The target is a GFA family protein from Rhodospirillales, or possibly a single domain of it.

Target sequence: MPSAADDPPGYPEVTGHCLCRKVRYRATAAPIWVAYCHCPSCRRATGSVIAPYAGYRPQDLVFEGEAPVRYASSPDAIRQFCGTCGTPISYESPRWPDQIHLLLGSAEHLEDLKPQGHAYCEYQVPWFEVADNLPRGHGSP

Its site combines strand residues I32 to A35 and Q99 with loops that include R57, P94 to D98, Q116 to A119 and L134 to P141. The binder is a 65-residue minibinder that faces this surface with its second and third helices and the loop between them.

Starting binder: GEEEEEEKYMRRILELIEEAAELGELEEVMFMFFMYMRNGISMKEAARQLSNFVKYARKAKAKKQ

Co-folded model of the target and the binder:
């Protein structure tokens, strides 16, 4: 029986969907980064005190099913969510012109997409702690 | 070769880091580069992503002048 010991490591396969499953997506490559965001805008957009994201090149994230609704939260910043069930999906900003930032809450099989840092820690809710030794920074990842 | 191409992009990344420092963006670019390396991103792709960021930052600074 041939050994597969020399096979290269695979990248995590990421798929996901909104709560009602009308908006679906899949990633065709590994993310460029994975991090937590503590900023107030992300809290309001998600309803959570912390928001984990994965950054992708837009061509590496393929949307299937119904198109998400696009909301312009500032002149060039776009948030996407399911128009039927409200599940928040992604964020895009002119600060990062060739990236789409996927909210991990709608993704499946997350065990291999561990965050590698924390952004906007100046806004971290003081009663909410994350037990890790990851880098903490001010501003975006 | 492949080593020459990777070395070319590393030099480009160092130039982008210097440009970021002049724009007041050093800490953010260093954090981004660290994250890209942790995710196995090639030097070519890291250089492309950092170049896009620096280009935006330069345009934003020019608008304020």
């Amino acid at each position: 029986m041939p050994s597969a010991a020399d096979d290269p490591p695979g990248y995590p396969e990421v798929t996901g969907h909104c709560l009602c499953r009308k908006v679906r997506y899949r990633a065709t490559a590994a993310p460029i980064w994975v991090a937590y965001c503590h900023c107030p805008s992300c809290r309001r957009a998600t309803g959570s005190v912390i928001a984990p994201y994965a950054g992708y090149r837009p061509q590496d994230l393929v949307f299937e099913g119904e198109a998400p609704v696009r909301y312009a939260s500032s002149p060039d910043a776009i948030r996407q969510f399911c128009g039927t069930c409200g599940t928040p999906i992604s964020y895009e900003s002119p600060r990062w012109p060739d990236q789409i930032h996927l909210l991990l809450g709608s993704a499946e099989h997350l065990e291999d997409l561990k965050p590698q840092g924390h952004a906007y820690c100046e806004y971290q809710v003081p009663w909410f702690e994350v037990a890790d030794n990851l880098p903490r920074g001010h501003g975006s990842p | 070769g492949e080593e020459e191409e990777e070395e070319k992009y590393m030099r480009r990344i160092l130039e982008l880091i210097e440009e970021a420092a002049e724009l007041g963006e050093l800490e953010e670019v260093m954090f981004m580069f660290f994250m890209y390396m942790r995710n196995g991103i090639s030097m070519k792709e890291a250089a492309r992503q950092l170049s896009n960021f620096v280009k935006y930052a330069r345009k934003a600074k020019a608008k304020k002048q």

Every structure and change in binding described here comes from computation, and none has been checked by measurement. Each candidate is built on the current lead, the best design so far, and compared with it. All replacements are in the binder.

## Candidate 1: M35Y/E45Y/Y56F

Is M35Y/E45Y/Y56F predicted to give the target a stronger partner than the starting design?

Result: No, a far weaker one is predicted. In the starting binder, M35 rests against target W33 and Q116, E45 forms a salt bridge with target R57, and Y56 lies on target P94 and R95. The candidate has no reliable modelled pose. A bulky ring at 35 may crowd the interface, but the three replacements cannot be judged separately.

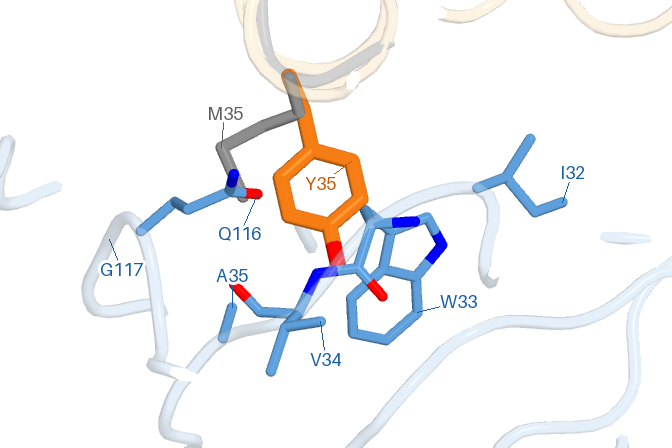
M35Y is overlaid on the starting pose near target W33 and Q116, with the old side chain gray, the new one orange and target residues blue. These views use one predicted model apiece and draw its polar contacts as dashes; the discussion ignores those that don't recur across predictions.

## Candidate 2: N39G

Does the N39G variant gain or lose predicted affinity?

Result: Neither, as computed affinity is about the same. N39, in helix 2, touches target I32 and hydrogen bonds to target Q116. Glycine has no side chain and only grazes them. Elsewhere, binder F31 gains target A119 and G137 while binder F53 loses target W96, so the changes may balance. N39 stays.

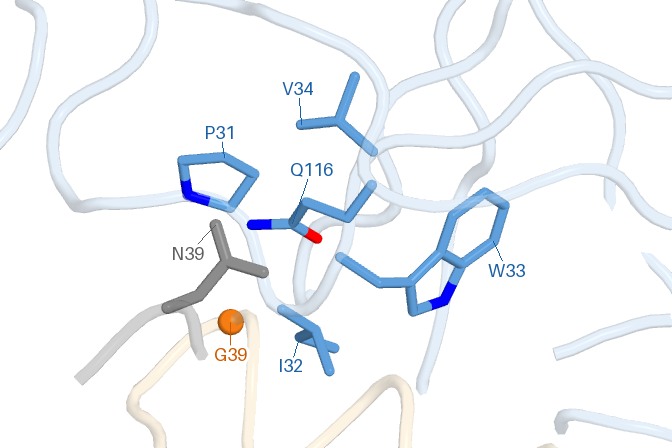
N39G is shown with target P31, I32 and Q116.

## Candidate 3: F31Q

Does F31Q strengthen modelled binding?

Result: No, modelled binding stays about the same. The F31 ring in helix 2 lies against target P141, whereas the polar glutamine merely brushes target G137 to S140. Binder R38 picks up target P135, and binder F53 loses target W96. The ring seems dispensable in this design, but nothing is gained and F31 stays.

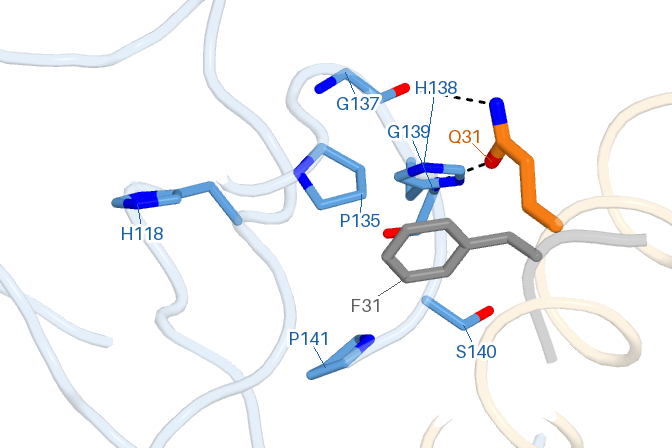
F31Q is shown beside the target loop from G137 to P141.

## Candidate 4: M32F

Could you say whether M32F improves predicted affinity?

Result: No, predicted affinity is steady. M32, in helix 2, touches target W96, and phenylalanine reaches target W33 as well. Binder F31 also gains target H118 and A119, but binder E45 comes near the like-charged target D98. That repulsion may offset the added packing, and M32 is retained.

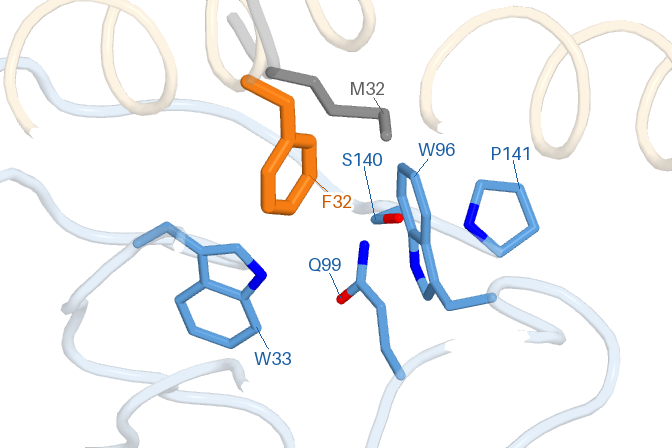
M32F is shown with target W33 and W96.

## Candidate 5: M35I

What would you expect from M35I?

Result: Expect stronger binding. Methionine packs against target W33 and Q116, while the shorter, branched isoleucine makes only light contact there in this model. The gains appear nearby: binder R38 hydrogen bonds to the backbone of target Q116 and lies on target P135, and binder F31 meets target G137. A compact side chain may let helix 2 settle more favorably. M35I enters the current lead.

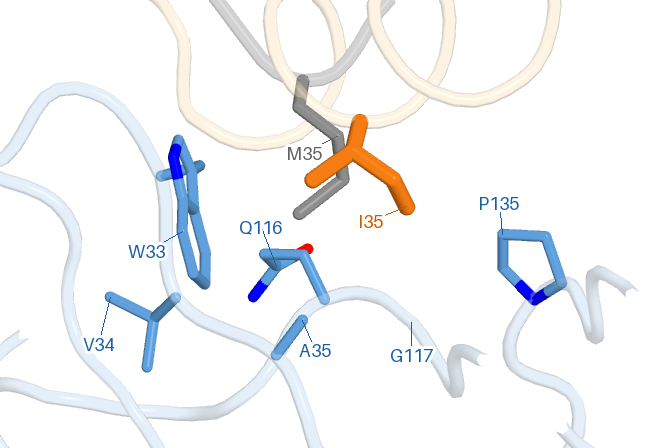
M35I is shown with target W33, V34, Q116 and P135.

## Candidate 6: Y36F

Consider Y36F. Does it raise, lower or preserve predicted binding?

Result: It preserves predicted binding. Both rings, in helix 2, sit against target I32 and W33, and phenylalanine adds target W96. Binder M32 gains target W33, and binder L50 gains target W96. The tyrosine hydroxyl appears unnecessary, which suggests that nonpolar packing is the main job here. The lead keeps Y36.

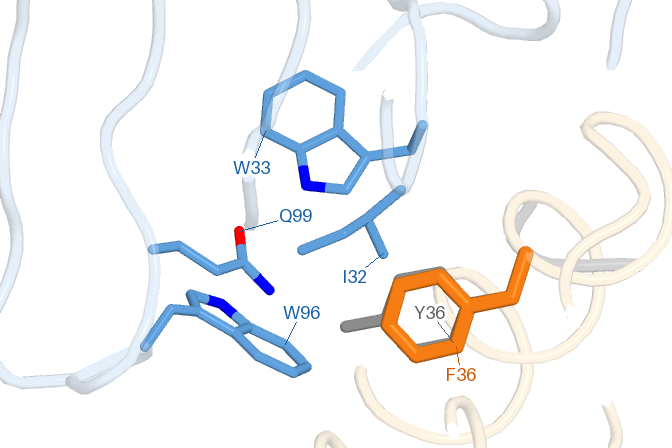
Y36F is shown with target I32, W33, W96 and Q99.

## Candidate 7: I41T

Is I41T expected to give the target a stronger partner than the current lead?

Result: Yes, a stronger partner is predicted. I41, in the loop between the helices, makes a nonpolar contact with target I32. Threonine is also branched but carries a hydroxyl, and it hydrogen bonds to the I32 backbone. Satisfying that backbone group probably outweighs the lost packing, including that of binder N39 on I32. I41T joins M35I in the lead.

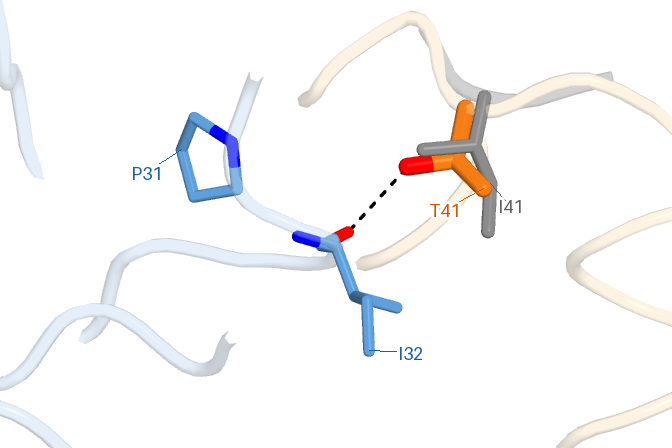
I41T is shown with target P31 and I32.

## Candidate 8: I35M/T41K/A62K

Does the I35M/T41K/A62K variant gain or lose computed affinity?

Result: It loses a great deal of computed affinity. In the lead, I35 nestles against target Q116, P135 and P141, T41 bonds to the backbone of target I32, and A62 has no lasting contact. The candidate finds no dependable pose. Undoing both earlier gains is a plausible cause, though no single replacement can be blamed.

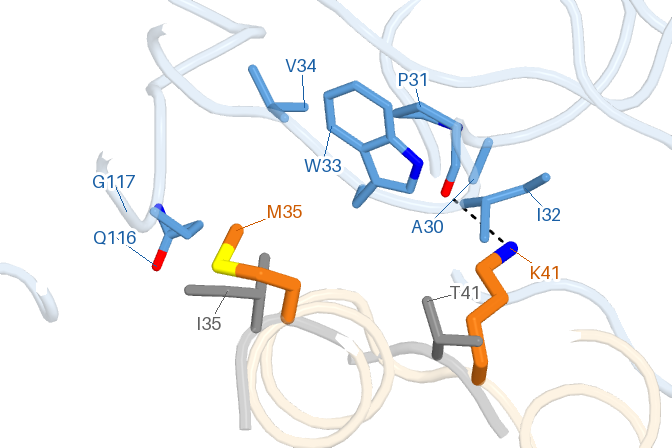
I35M and T41K are shown with target P31, I32, W33 and Q116.

## Candidate 9: R38V

Does R38V strengthen predicted binding?

Result: No, predicted binding gets weaker. From helix 2, R38 hydrogen bonds to both the backbone and side chain of target Q116, and packs against Q116 and P135. Valine keeps only the packing on Q116. Binder F31 also loses target S140, and binder I35 loses target P141. Arginine's reach and hydrogen-bond donors seem to secure this side of the interface, and R38 stays.

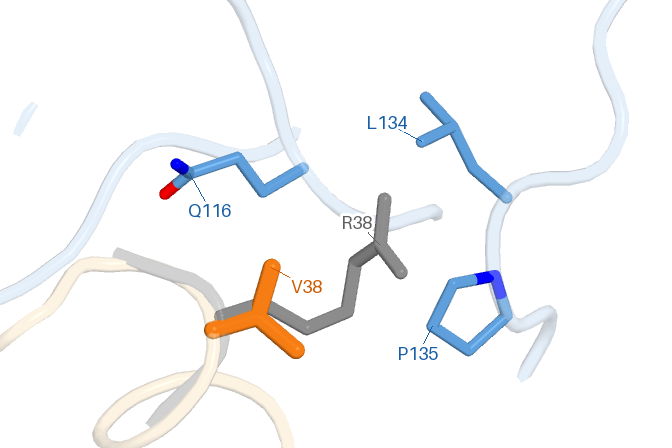
R38V is shown with target Q116, L134 and P135.

## Candidate 10: Y36M/F53Y/Y56Q

Could you say whether Y36M/F53Y/Y56Q improves modelled affinity?

Result: Yes, modelled affinity improves. Flexible M36 keeps the contacts with target I32 and W33. In helix 3, F53 only rests on target R95, whereas Y53 also hydrogen bonds to it and touches target W96. Q56 stays against R95 and trades target P94 for P97.

Elsewhere, binder E25 takes over the salt bridge to R95 from binder E28. Binder M32 gains target W33, binder F31 swaps target P141 for H118, and binder I35 loses target P135. The new hydrogen bond is an appealing explanation, but its contribution is not isolated. All three replacements enter the lead.

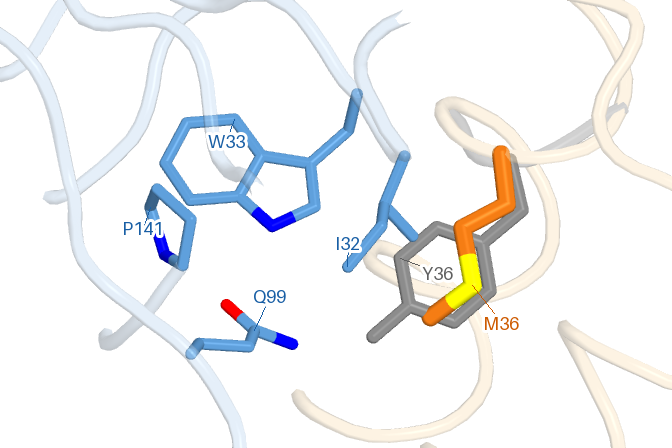
Y36M is shown with target I32, W33 and Q99.

## Candidate 11: Q49R

What would you expect from Q49R?

Result: Expect much weaker binding. Q49, in helix 3, fits against target I32 and Q99 and hydrogen bonds to Q99. With arginine, no convincing pose emerges. The longer, charged side chain may not fit this spot and could be repelled by nearby target R57. Q49 remains.

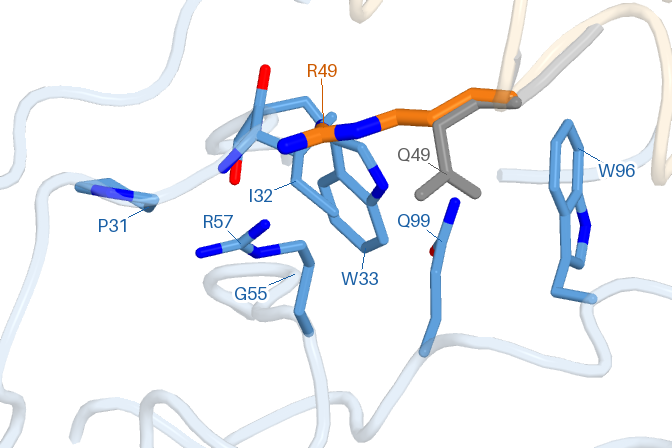
Q49R is overlaid on the lead's pose near target I32, R57 and Q99.

## Candidate 12: E28P/F34L/A60E

Consider E28P/F34L/A60E. Does it raise, lower or preserve computed binding?

Result: It preserves computed binding. Position 28 only skims the target near S140, whether glutamate or proline. F34 and A60 have no persistent contacts in the lead, while L34 reaches target P135 and E60 forms a salt bridge with target R95. The contacts do not explain why these additions bring no gain, although proline could strain helix 2. None is carried forward.

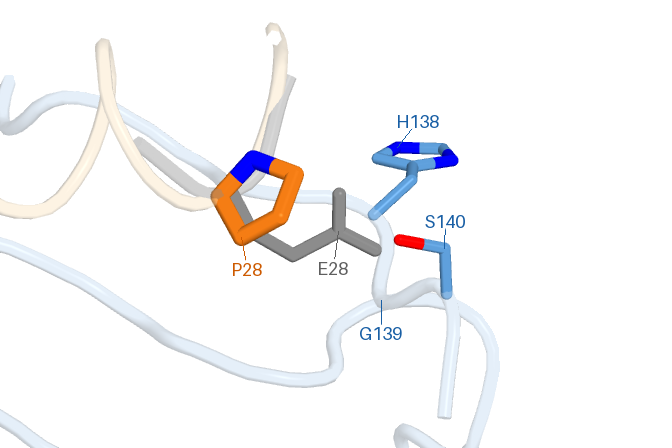
E28P is shown with target H138, G139 and S140.

## Candidate 13: E28P/Q56Y/K59R

Is E28P/Q56Y/K59R predicted to give the target a stronger partner?

Result: No, an equivalent one is predicted. P28 again just brushes target S140, and position 59 has no stable contact before or after. Tyrosine at 56 keeps target R95 and shifts from P97 back to P94, while binder E25 loses its salt bridge to R95. This hints that glutamine at 56 is not essential to the gain in candidate 10. The lead is unchanged.

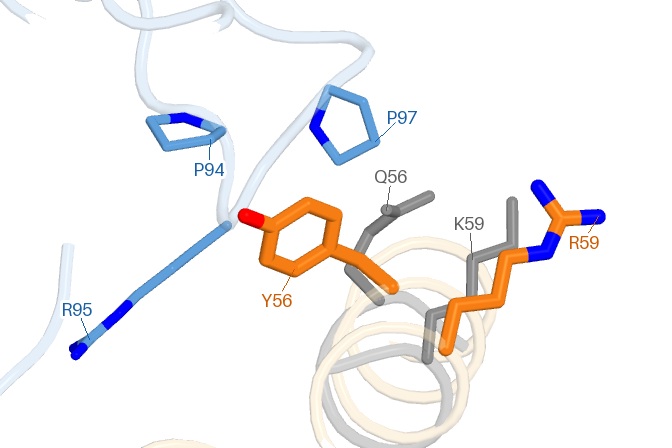
Q56Y and K59R are shown with target P94, R95 and P97.

## Candidate 14: F31L/Q49R/Y53S

Does the F31L/Q49R/Y53S variant gain or lose predicted affinity?

Result: Predicted affinity falls sharply, and no trustworthy pose is found. In the lead, F31 lies against target G117 to A119, P135 and G137, Q49 bonds to target Q99, and Y53 engages target R95 and W96. Leucine and serine give up ring surface, but Q49R alone already causes a large predicted loss, so their own cost is unknown.

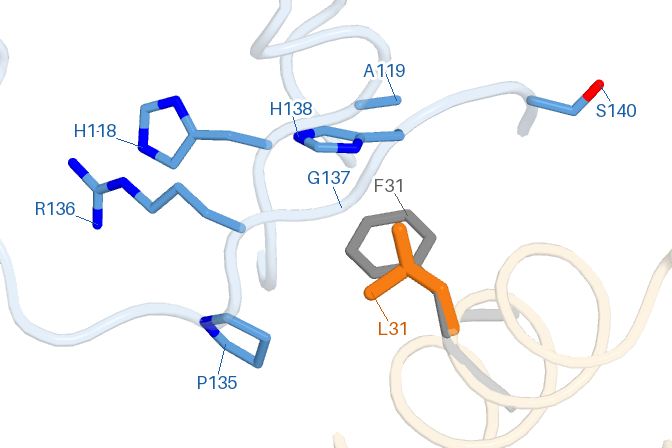
F31L is overlaid on the lead's pose near target H118, A119, P135 and G137.

## Candidate 15: F31Y

Does F31Y strengthen modelled binding?

Result: No, modelled binding gets far weaker. Tyrosine adds only a hydroxyl to the ring lying between target G117 to A119 and P135 to G137, yet the candidate has no reliable pose. Glutamine was tolerated here in the starting design, so polarity alone is an unlikely explanation. The hydroxyl may make the rigid ring too long for its present seat. F31 stays.

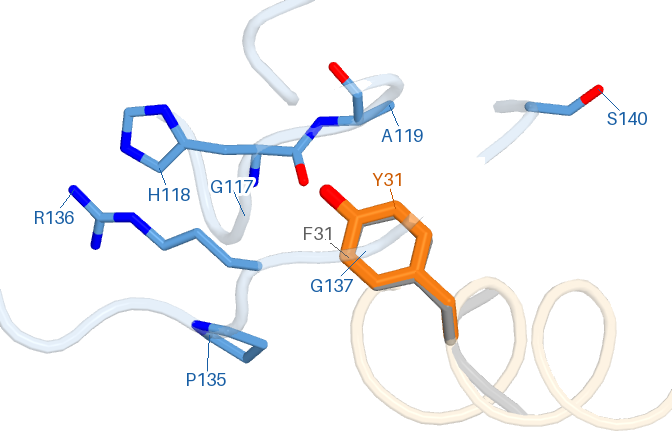
F31Y is overlaid on the lead's pose near target G117, H118, A119 and P135.

## Candidate 16: E45L

Could you say whether E45L improves computed affinity?

Result: No, computed affinity is steady. E45, in helix 3, pairs with target R57 in the starting design, but in the current lead it only grazes R57 and target I32. Leucine does the same, so the charge appears to matter little here. E45 is retained.

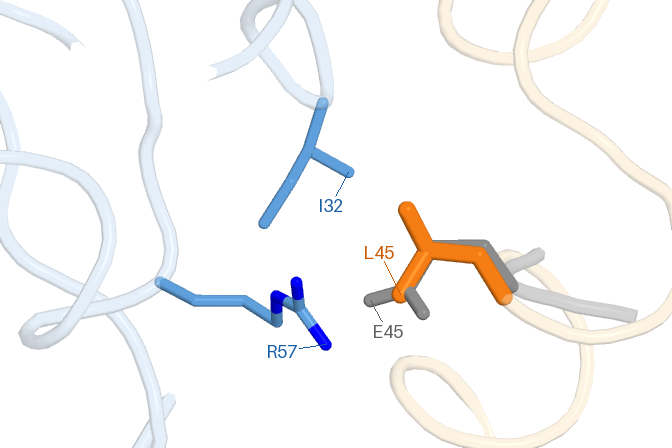
E45L is shown with target I32 and R57.

## The resulting design

The best design overall is candidate 10, which carries M35I/Y36M/I41T/F53Y/Y56Q. It is predicted to bind far better than the starting design, and its interface is modelled with confidence.

Final binder: GEEEEEEKYMRRILELIEEAAELGELEEVMFMFFIMMRNGTSMKEAARQLSNYVKQARKAKAKKQ

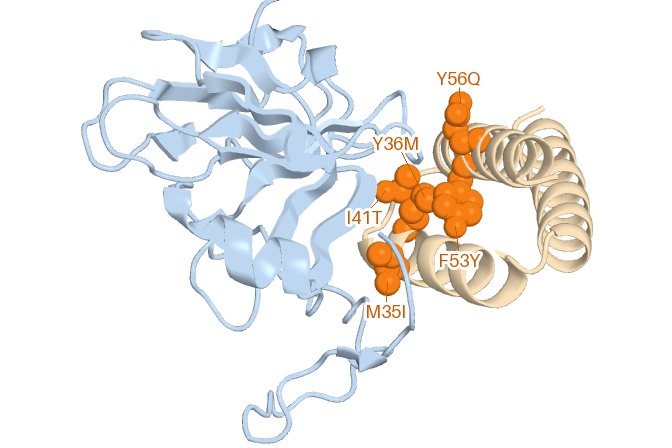
The whole final complex is shown with the target pale blue, the binder pale orange and the side chains that differ from the start as orange spheres.

## What this target wants

The predictions favor nonpolar packing on target I32, W33 and W96, supplied by binder positions 32, 35 and 36. Compact isoleucine is preferred to methionine at 35, while 32 and 36 accept methionine or phenylalanine. Phenylalanine at 31 suits the space between the target loops around H118 and P135.

Around that core, they favor well-placed hydrogen bonds: binder T41 to the backbone of target I32, binder R38 to target Q116, and binder Q49 to target Q99. Binder Y53 bonds to target R95 and packs on W96, though its benefit is seen only in combination. Positions 28, 45 and 56 look more forgiving, and an extra contact or salt bridge does not guarantee a gain.

Above all, the predictions argue against arginine at 49 and tyrosine at 31, and to a lesser degree against shortening R38 to valine.